The site posed a problem of mixed chemistry: greasy methionine side chains lay among charged groups and exposed backbone, so an antibody had to accommodate nonpolar and polar surfaces side by side. The target was an NlpC/P60 domain-containing protein from Sphingomonadales, and the binder was an antibody Fv. Every structure and verdict here came from computed predictions of the interface, with no affinity measured.

Target sequence: MSAVVAAAREMMGLRFRLHGRGMDGVDCVGLVAMALDLQAVPTGYGLRGGRPDRVASLLDERLRRVAGRAAGDLLLLQAGPGQLHLAIWTGDGLVHADAGLGRVVERPGEPPWPVIGAWRLSGG

Starting Fv: VH: QVQLVQSGAEVKKPGASVKVSCKAFGYTFTDYNIHWVRQAPGQGLEWVGWINTYAGVTNYAQKFQGRVTMTRDTSISTAYMELSRLRSDDTAVYYCARLNTFPRRNDYGEYWGQGTMVTVSS VL: DIQMTQSPSSVSASVGDRVTIACRASQSVNTAVNWYQQRPGKAPQLLIYAASSLQSGVPSRFSGSGSGTDFTLTINSLQPEDFATYYCQQYRSPPLTFGGGTKLEIK

Computed backbone of the complex, before any changes:
Amino acid sequence: MSAVVAAAREMMGLRFRLHGRGMDGVDCVGLVAMALDLQAVPTGYGLRGGRPDRVASLLDERLRRVAGRAAGDLLLLQAGPGQLHLAIWTGDGLVHADAGLGRVVERPGEPPWPVIGAWRLSGG
Amino acid sequence: QVQLVQSGAEVKKPGASVKVSCKAFGYTFTDYNIHWVRQAPGQGLEWVGWINTYAGVTNYAQKFQGRVTMTRDTSISTAYMELSRLRSDDTAVYYCARLNTFPRRNDYGEYWGQGTMVTVSS
Amino acid sequence: DIQMTQSPSSVSASVGDRVTIACRASQSVNTAVNWYQQRPGKAPQLLIYAASSLQSGVPSRFSGSGSGTDFTLTINSLQPEDFATYYCQQYRSPPLTFGGGTKLEIK
Repeated sequence: MSAVVAAAREMMGLRFRLHGRGMDGVDCVGLVAMALDLQAVPTGYGLRGGRPDRVASLLDERLRRVAGRAAGDLLLLQAGPGQLHLAIWTGDGLVHADAGLGRVVERPGEPPWPVIGAWRLSGG
Repeated sequence: QVQLVQSGAEVKKPGASVKVSCKAFGYTFTDYNIHWVRQAPGQGLEWVGWINTYAGVTNYAQKFQGRVTMTRDTSISTAYMELSRLRSDDTAVYYCARLNTFPRRNDYGEYWGQGTMVTVSS
Repeated sequence: DIQMTQSPSSVSASVGDRVTIACRASQSVNTAVNWYQQRPGKAPQLLIYAASSLQSGVPSRFSGSGSGTDFTLTINSLQPEDFATYYCQQYRSPPLTFGGGTKLEIK
């Protein structure tokens, strides 16, 4: 199992909390930051109304953009008009902070929203 | 107030199985994972694995893969570890713990059970 | 697997001494290192998390430092209750792994 997937699955059941970055709750940004061990993640950068190109540029600063999709990759998703979402790809599903369910959950199968891009941790 | 209480000591013969319980008090059981760590007499600490108490998903150290099963019963806030095909080198104190394992800064408490001695002898 | 190499395996010291215990990871673990104290017959107790953050209720004479692969636990002005075994532990990636331990004995 990918170390990133293991970390994401360890966090299943954490409560959804907008701008959350800890054990008391996470949002989708907090989940991926913790799973990928990213530092200094902006809390004021909203995915609602955010631009895909700007979010992708921020991800490019920290991660390697990839064309395909493998277990442990971060996916940027278009969850609705003007609504972006982040998730961890498990290889056969995705782990994400689900605001509707109020929890971090694993959703089996293909991503339910269009994939804008995928990123992977650099090799070292 | 947070407490993990484990089942009592066990004496087993080689080839048998043992199932250790860990009952959680003072917090919402499904909000935190349970790790199992063992310590042979006079030896260091060895991680066995974890169970996600919300989802039931497990992750085991490779050494125990195929011999260990971790489960939980959320209705009684209890985690279990079962180790099969016991050998004399499985003799150890087995701890359950709510570990501080997130890579980022984490300021919630860490709690360990009292330990369960499992002795494997003929 | 990430190996944690801890040194020394034992130390003899007197009350009031300063003791330093080292831990080296076989690959970078960033700051994902805990330090534990274990007294005989007791479960381990967390002293330091995230390499340098002091756990609530732990005396300030304990401190941790390091990032990447090299980590240090320092105990200033040893007290009688500090004679125990100390473990480092990485939690960057499974399997979680512990150092071999350092037994701190009274001189």

The prefixes H: and L: mark the binder's heavy and light chains, and unprefixed residues belong to the target. Numbering runs sequentially along each chain, following no antibody scheme. Each candidate was compared with the parent sequence, the best design up to that point.

The first candidate carried H:F102L in CDR-H3, where the phenylalanine had rested against M11, M23 and M34. Predicted binding was stronger, and the edit entered the parent sequence. The leucine kept those methionine contacts and also reached E10. A smaller, branched hydrocarbon probably fitted this patch more easily than a rigid ring.

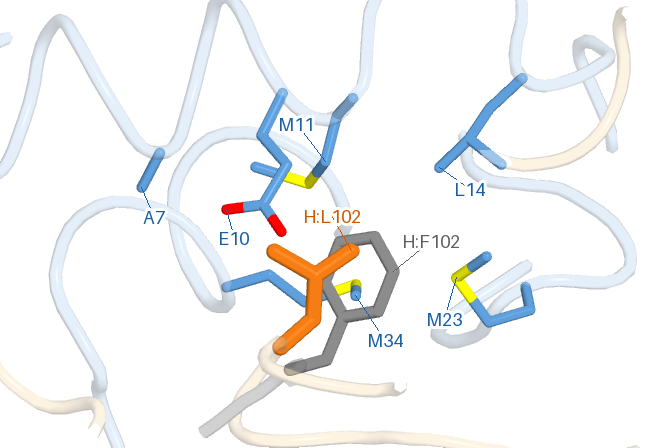
H:F102L is shown with the old side chain in gray, the new one in orange, and target residues including E10, M11, M23 and M34 in blue. Only one of the repeated predictions is pictured each time, with dashes for its possible hydrogen bonds; the text follows the consensus of the predictions, so the two can differ.

In CDR-L3, L:P94D replaced a proline that lay against A3. The modelled interaction got much weaker, and the edit was dropped. No reliable binding pose emerged, so new contacts could not be assigned. Aspartate may have loosened the loop while bringing a charge up to a nonpolar methyl group.

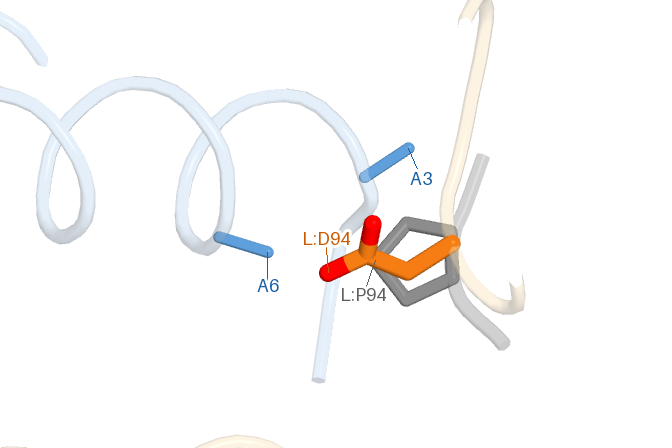
L:P94D is shown beside target A3 and A6.

H:V57H changed a CDR-H2 valine that touched R9 and M12. This candidate was far inferior by the score, and valine stayed. The complex could not be placed with confidence, but a larger, more polar ring plausibly suited the methionine and the arginine's hydrocarbon stem less well.

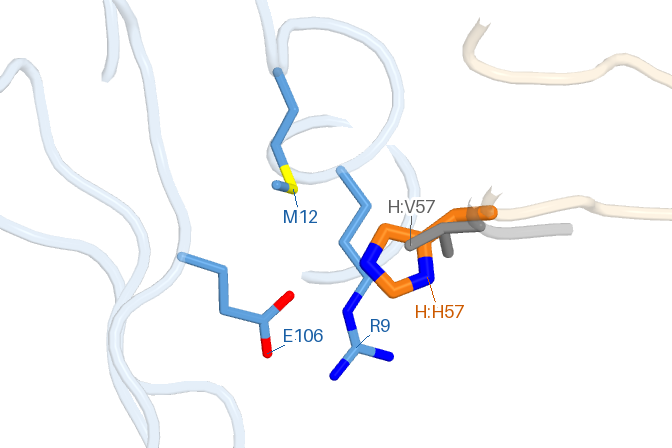
H:V57H appears with target R9, M12 and E106.

The edit H:N52D, also in CDR-H2, altered an asparagine that hydrogen-bonded to the backbone of R9, E10 and M12 and leaned on M12. It was predicted to impair binding severely and was set aside. The resulting pose was uncertain. Aspartate has nearly the same shape but lacks the amide's hydrogen-bond donor, so it probably could not satisfy backbone carbonyls, and its charge may have repelled E10.

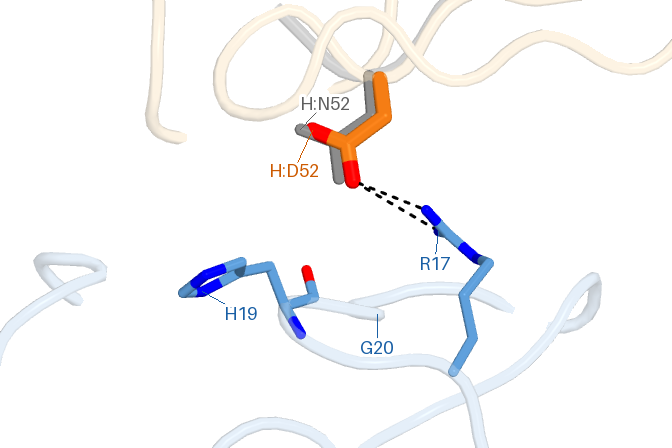
H:N52D is drawn near target R17, H19 and G20, with the old binder overlaid on the new pose.

H:L102R returned to the CDR-H3 leucine that sat among E10, M11, M23 and M34. Predicted binding was far weaker, so leucine remained. The model gave no dependable arrangement for the arginine. Since both phenylalanine and leucine had fared better, the methionine patch seemed to favor a nonpolar partner, despite the nearby glutamate.

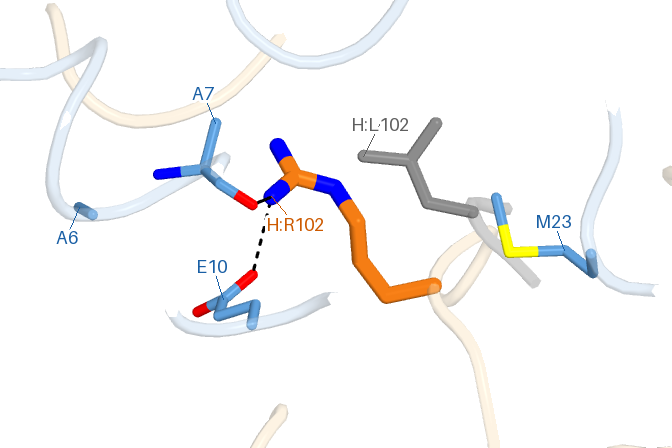
H:L102R is drawn with target A6, A7, E10 and M23, with the old binder superimposed on the new pose.

Next came H:Y54P, at a CDR-H2 tyrosine lying across M12, G13 and target R103. The edit was predicted to be very harmful and was not kept. No trustworthy contacts could be read. Losing the broad ring was one likely cost, and proline may also have distorted the loop's backbone.

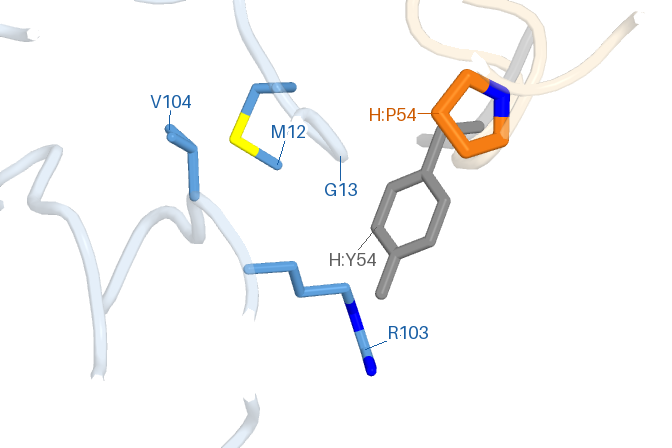
H:Y54P is shown with target M12, G13, R103 and V104.

In CDR-H1, H:D31I replaced an aspartate that had formed salt bridges with target R15 and R103. The candidate scored as greatly inferior, leaving the parent sequence unchanged. Its binding geometry was unresolved. Isoleucine cannot pair with arginine's charge, which suggested that lost electrostatic attraction was responsible.

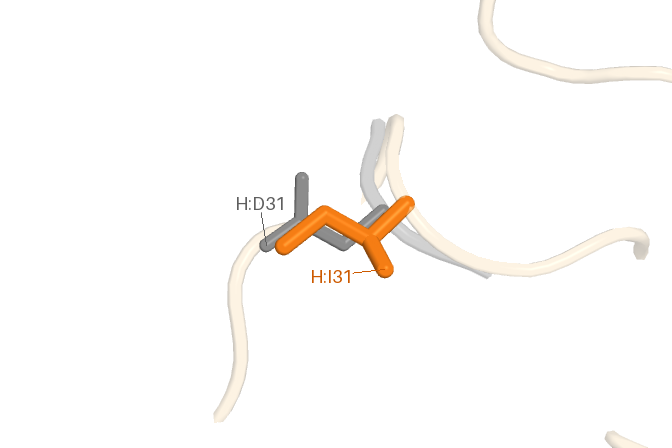
H:D31I is shown with the old binder overlaid on the new pose and no target residue near enough to draw.

H:H35Q edited a CDR-H1 histidine that only grazed E10. The modelled interaction became far weaker, and histidine was retained. The Fv found no well-defined position on the target. So slight a contact did not explain the loss, although the histidine may have supported the neighboring loops.

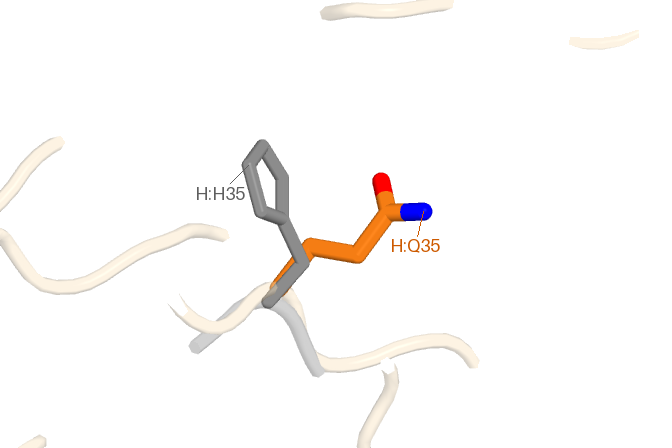
H:H35Q appears with the old binder superimposed on the new pose and no target residue within drawing range.

With H:A55W, tryptophan took the place of a CDR-H2 alanine that touched M12. This was predicted to impair binding heavily, and the edit was discarded. There was no reliable pose to inspect. A space that suited a methyl group probably could not hold an indole ring, even beside a hydrophobic partner.

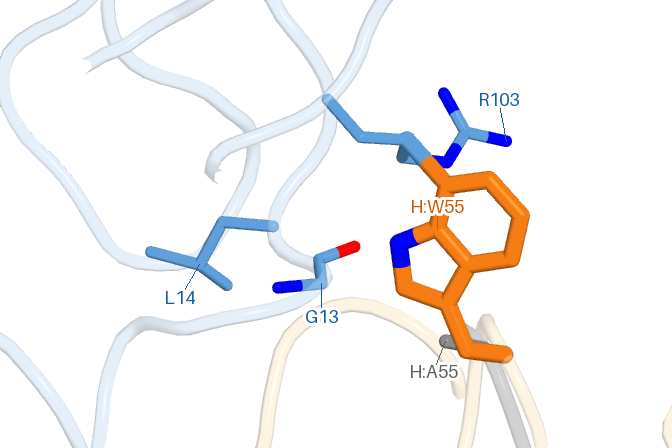
H:A55W is drawn near target G13, L14 and R103, with the old binder laid over the new pose.

H:N33H exchanged the CDR-H1 asparagine that hydrogen-bonded to the backbone of E10. Binding was predicted to be much weaker, so asparagine stayed. The placement of the new complex was doubtful. Histidine can also form hydrogen bonds, but its bulkier ring may have presented them at an unsuitable distance or angle.

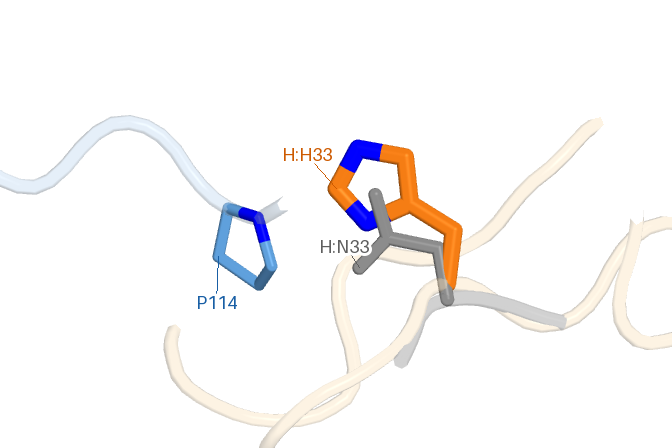
H:N33H is shown near target P114, with the old binder overlaid on the new pose.

L:R92W altered a CDR-L3 arginine that had formed a salt bridge with D37 at the start but only brushed D37 and L121 in the parent sequence. The prediction marked the edit as strongly harmful, and it was rejected. No convincing pose was obtained. The faint contacts hardly accounted for this, though losing a positive charge near D37 or adding a bulky ring could have mattered.

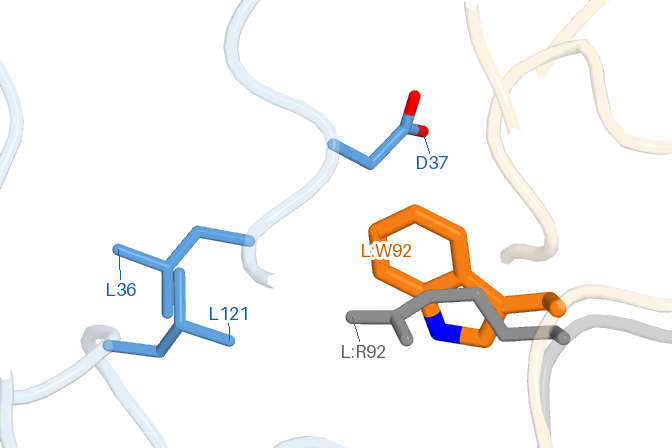
L:R92W appears beside target L36, D37 and L121.

Back in CDR-H3, H:P103R replaced a proline that rested on D37. The modelled interaction got stronger, and this candidate became the parent sequence. The arginine still touched D37 and added a hydrogen bond to the backbone of A35. Its reach and hydrogen-bond donors likely helped, as might a positive charge beside the aspartate.

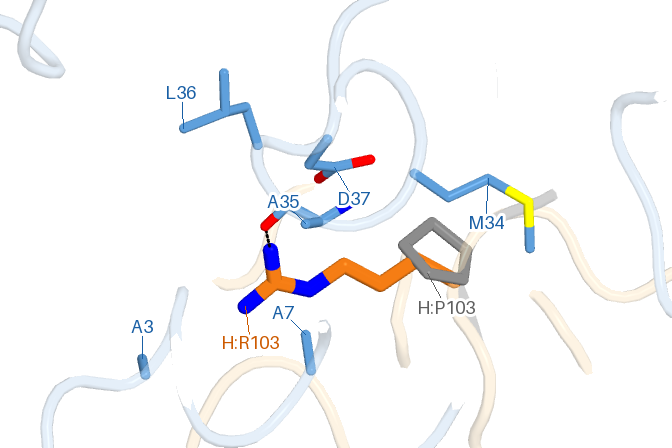
H:P103R is shown among target A7, M34, A35, L36 and D37.

H:T101L changed a threonine in the same loop that hydrogen-bonded to E10. By the score the result was far inferior, and threonine was kept. The leucine's contacts could not be established. It lacks a hydroxyl, so it probably deprived the glutamate of a polar partner while crowding it with hydrocarbon.

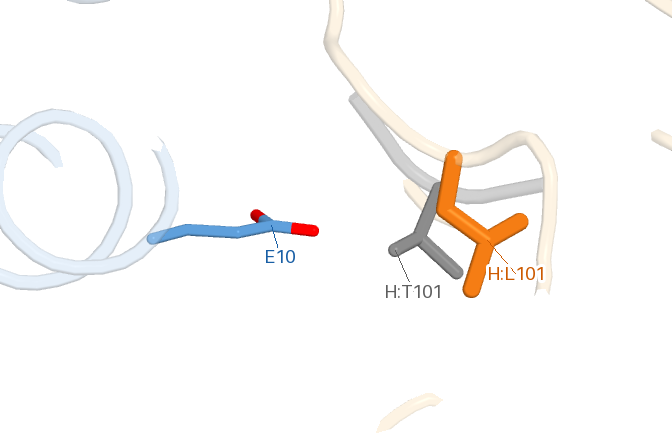
H:T101L is shown next to target E10.

The edit H:Y108H replaced a CDR-H3 tyrosine that lay against M23 and hydrogen-bonded to the backbone of M23 and D24. It was predicted to improve binding and was carried forward. The histidine made no persistent contact with the target, but elsewhere H:N59 now met M1 and H:R105 met M23. The local contacts did not explain the gain; the smaller ring may have let the loop and the wider interface settle differently.

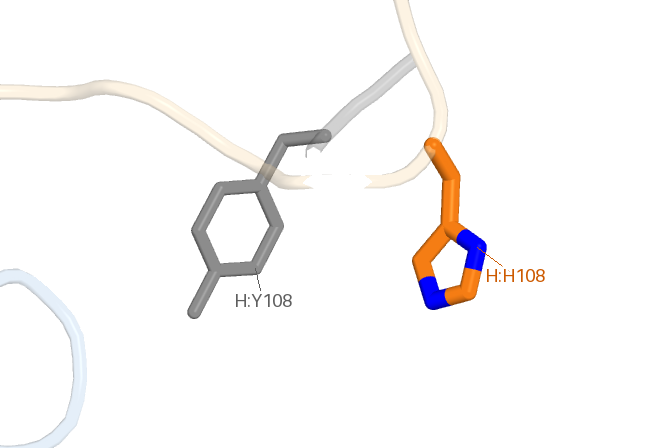
H:Y108H is shown with the old binder laid over the new pose and no target residue close enough to include.

H:Y54N revisited the CDR-H2 tyrosine, which still covered M12, G13 and target R103. Predicted binding was much weaker, and the parent sequence stood. The pose was again too uncertain to interpret. Asparagine lacks proline's backbone constraint, so the two results together pointed to the missing aromatic surface as a shared cause.

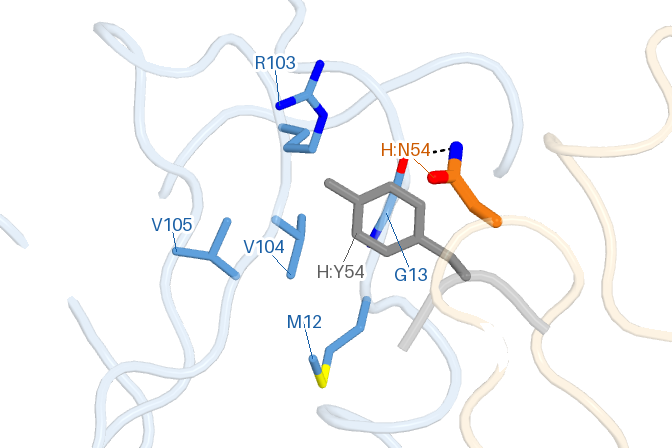
H:Y54N appears with target M12, G13, R103, V104 and V105.

The best design overall combined H:F102L, H:P103R and H:Y108H. Its predicted binding was far stronger than that of the starting Fv, and its interface was modelled with confidence.

Final Fv: VH: QVQLVQSGAEVKKPGASVKVSCKAFGYTFTDYNIHWVRQAPGQGLEWVGWINTYAGVTNYAQKFQGRVTMTRDTSISTAYMELSRLRSDDTAVYYCARLNTLRRRNDHGEYWGQGTMVTVSS VL: DIQMTQSPSSVSASVGDRVTIACRASQSVNTAVNWYQQRPGKAPQLLIYAASSLQSGVPSRFSGSGSGTDFTLTINSLQPEDFATYYCQQYRSPPLTFGGGTKLEIK

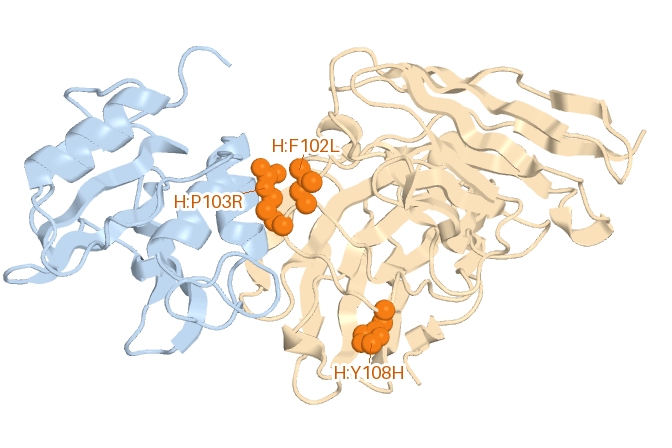
The whole final complex is shown with the target in pale blue, the binder in pale orange, and side chains that differ from the start as orange spheres.

The predictions favored a binder that gripped the target's R9 to G13 stretch with both hydrogen bonds and close packing. Asparagines at H:33 and H:52 bonded to its backbone, as did H:R104, while the hydroxyl-bearing H:T101 engaged E10. Around them, aromatic H:W50 and H:Y54 and compact H:A55 and H:V57 supplied the packing, although H:W50 and H:R104 were never varied.

In CDR-H3, the preferred residues were leucine at H:102, arginine at H:103 and histidine at H:108. In the final model H:R103 lay against A7 and M11 and bonded to the backbone of M34, and H:R105 covered M23, while H:L102 was no longer among the main contacts. Complementary charges were favored too: L:R92 paired with D37, and aspartate was preferred to isoleucine at H:31, although its earlier salt bridges were absent from the final interface.

The predictions argued against altering the hydrogen-bonding side chains at H:33, H:52 and H:101, adding bulk at H:55 or H:57, removing the ring at H:54, or placing charge against nonpolar partners at H:102 or L:94. They also favored keeping H:H35, even though it made little direct contact with the target.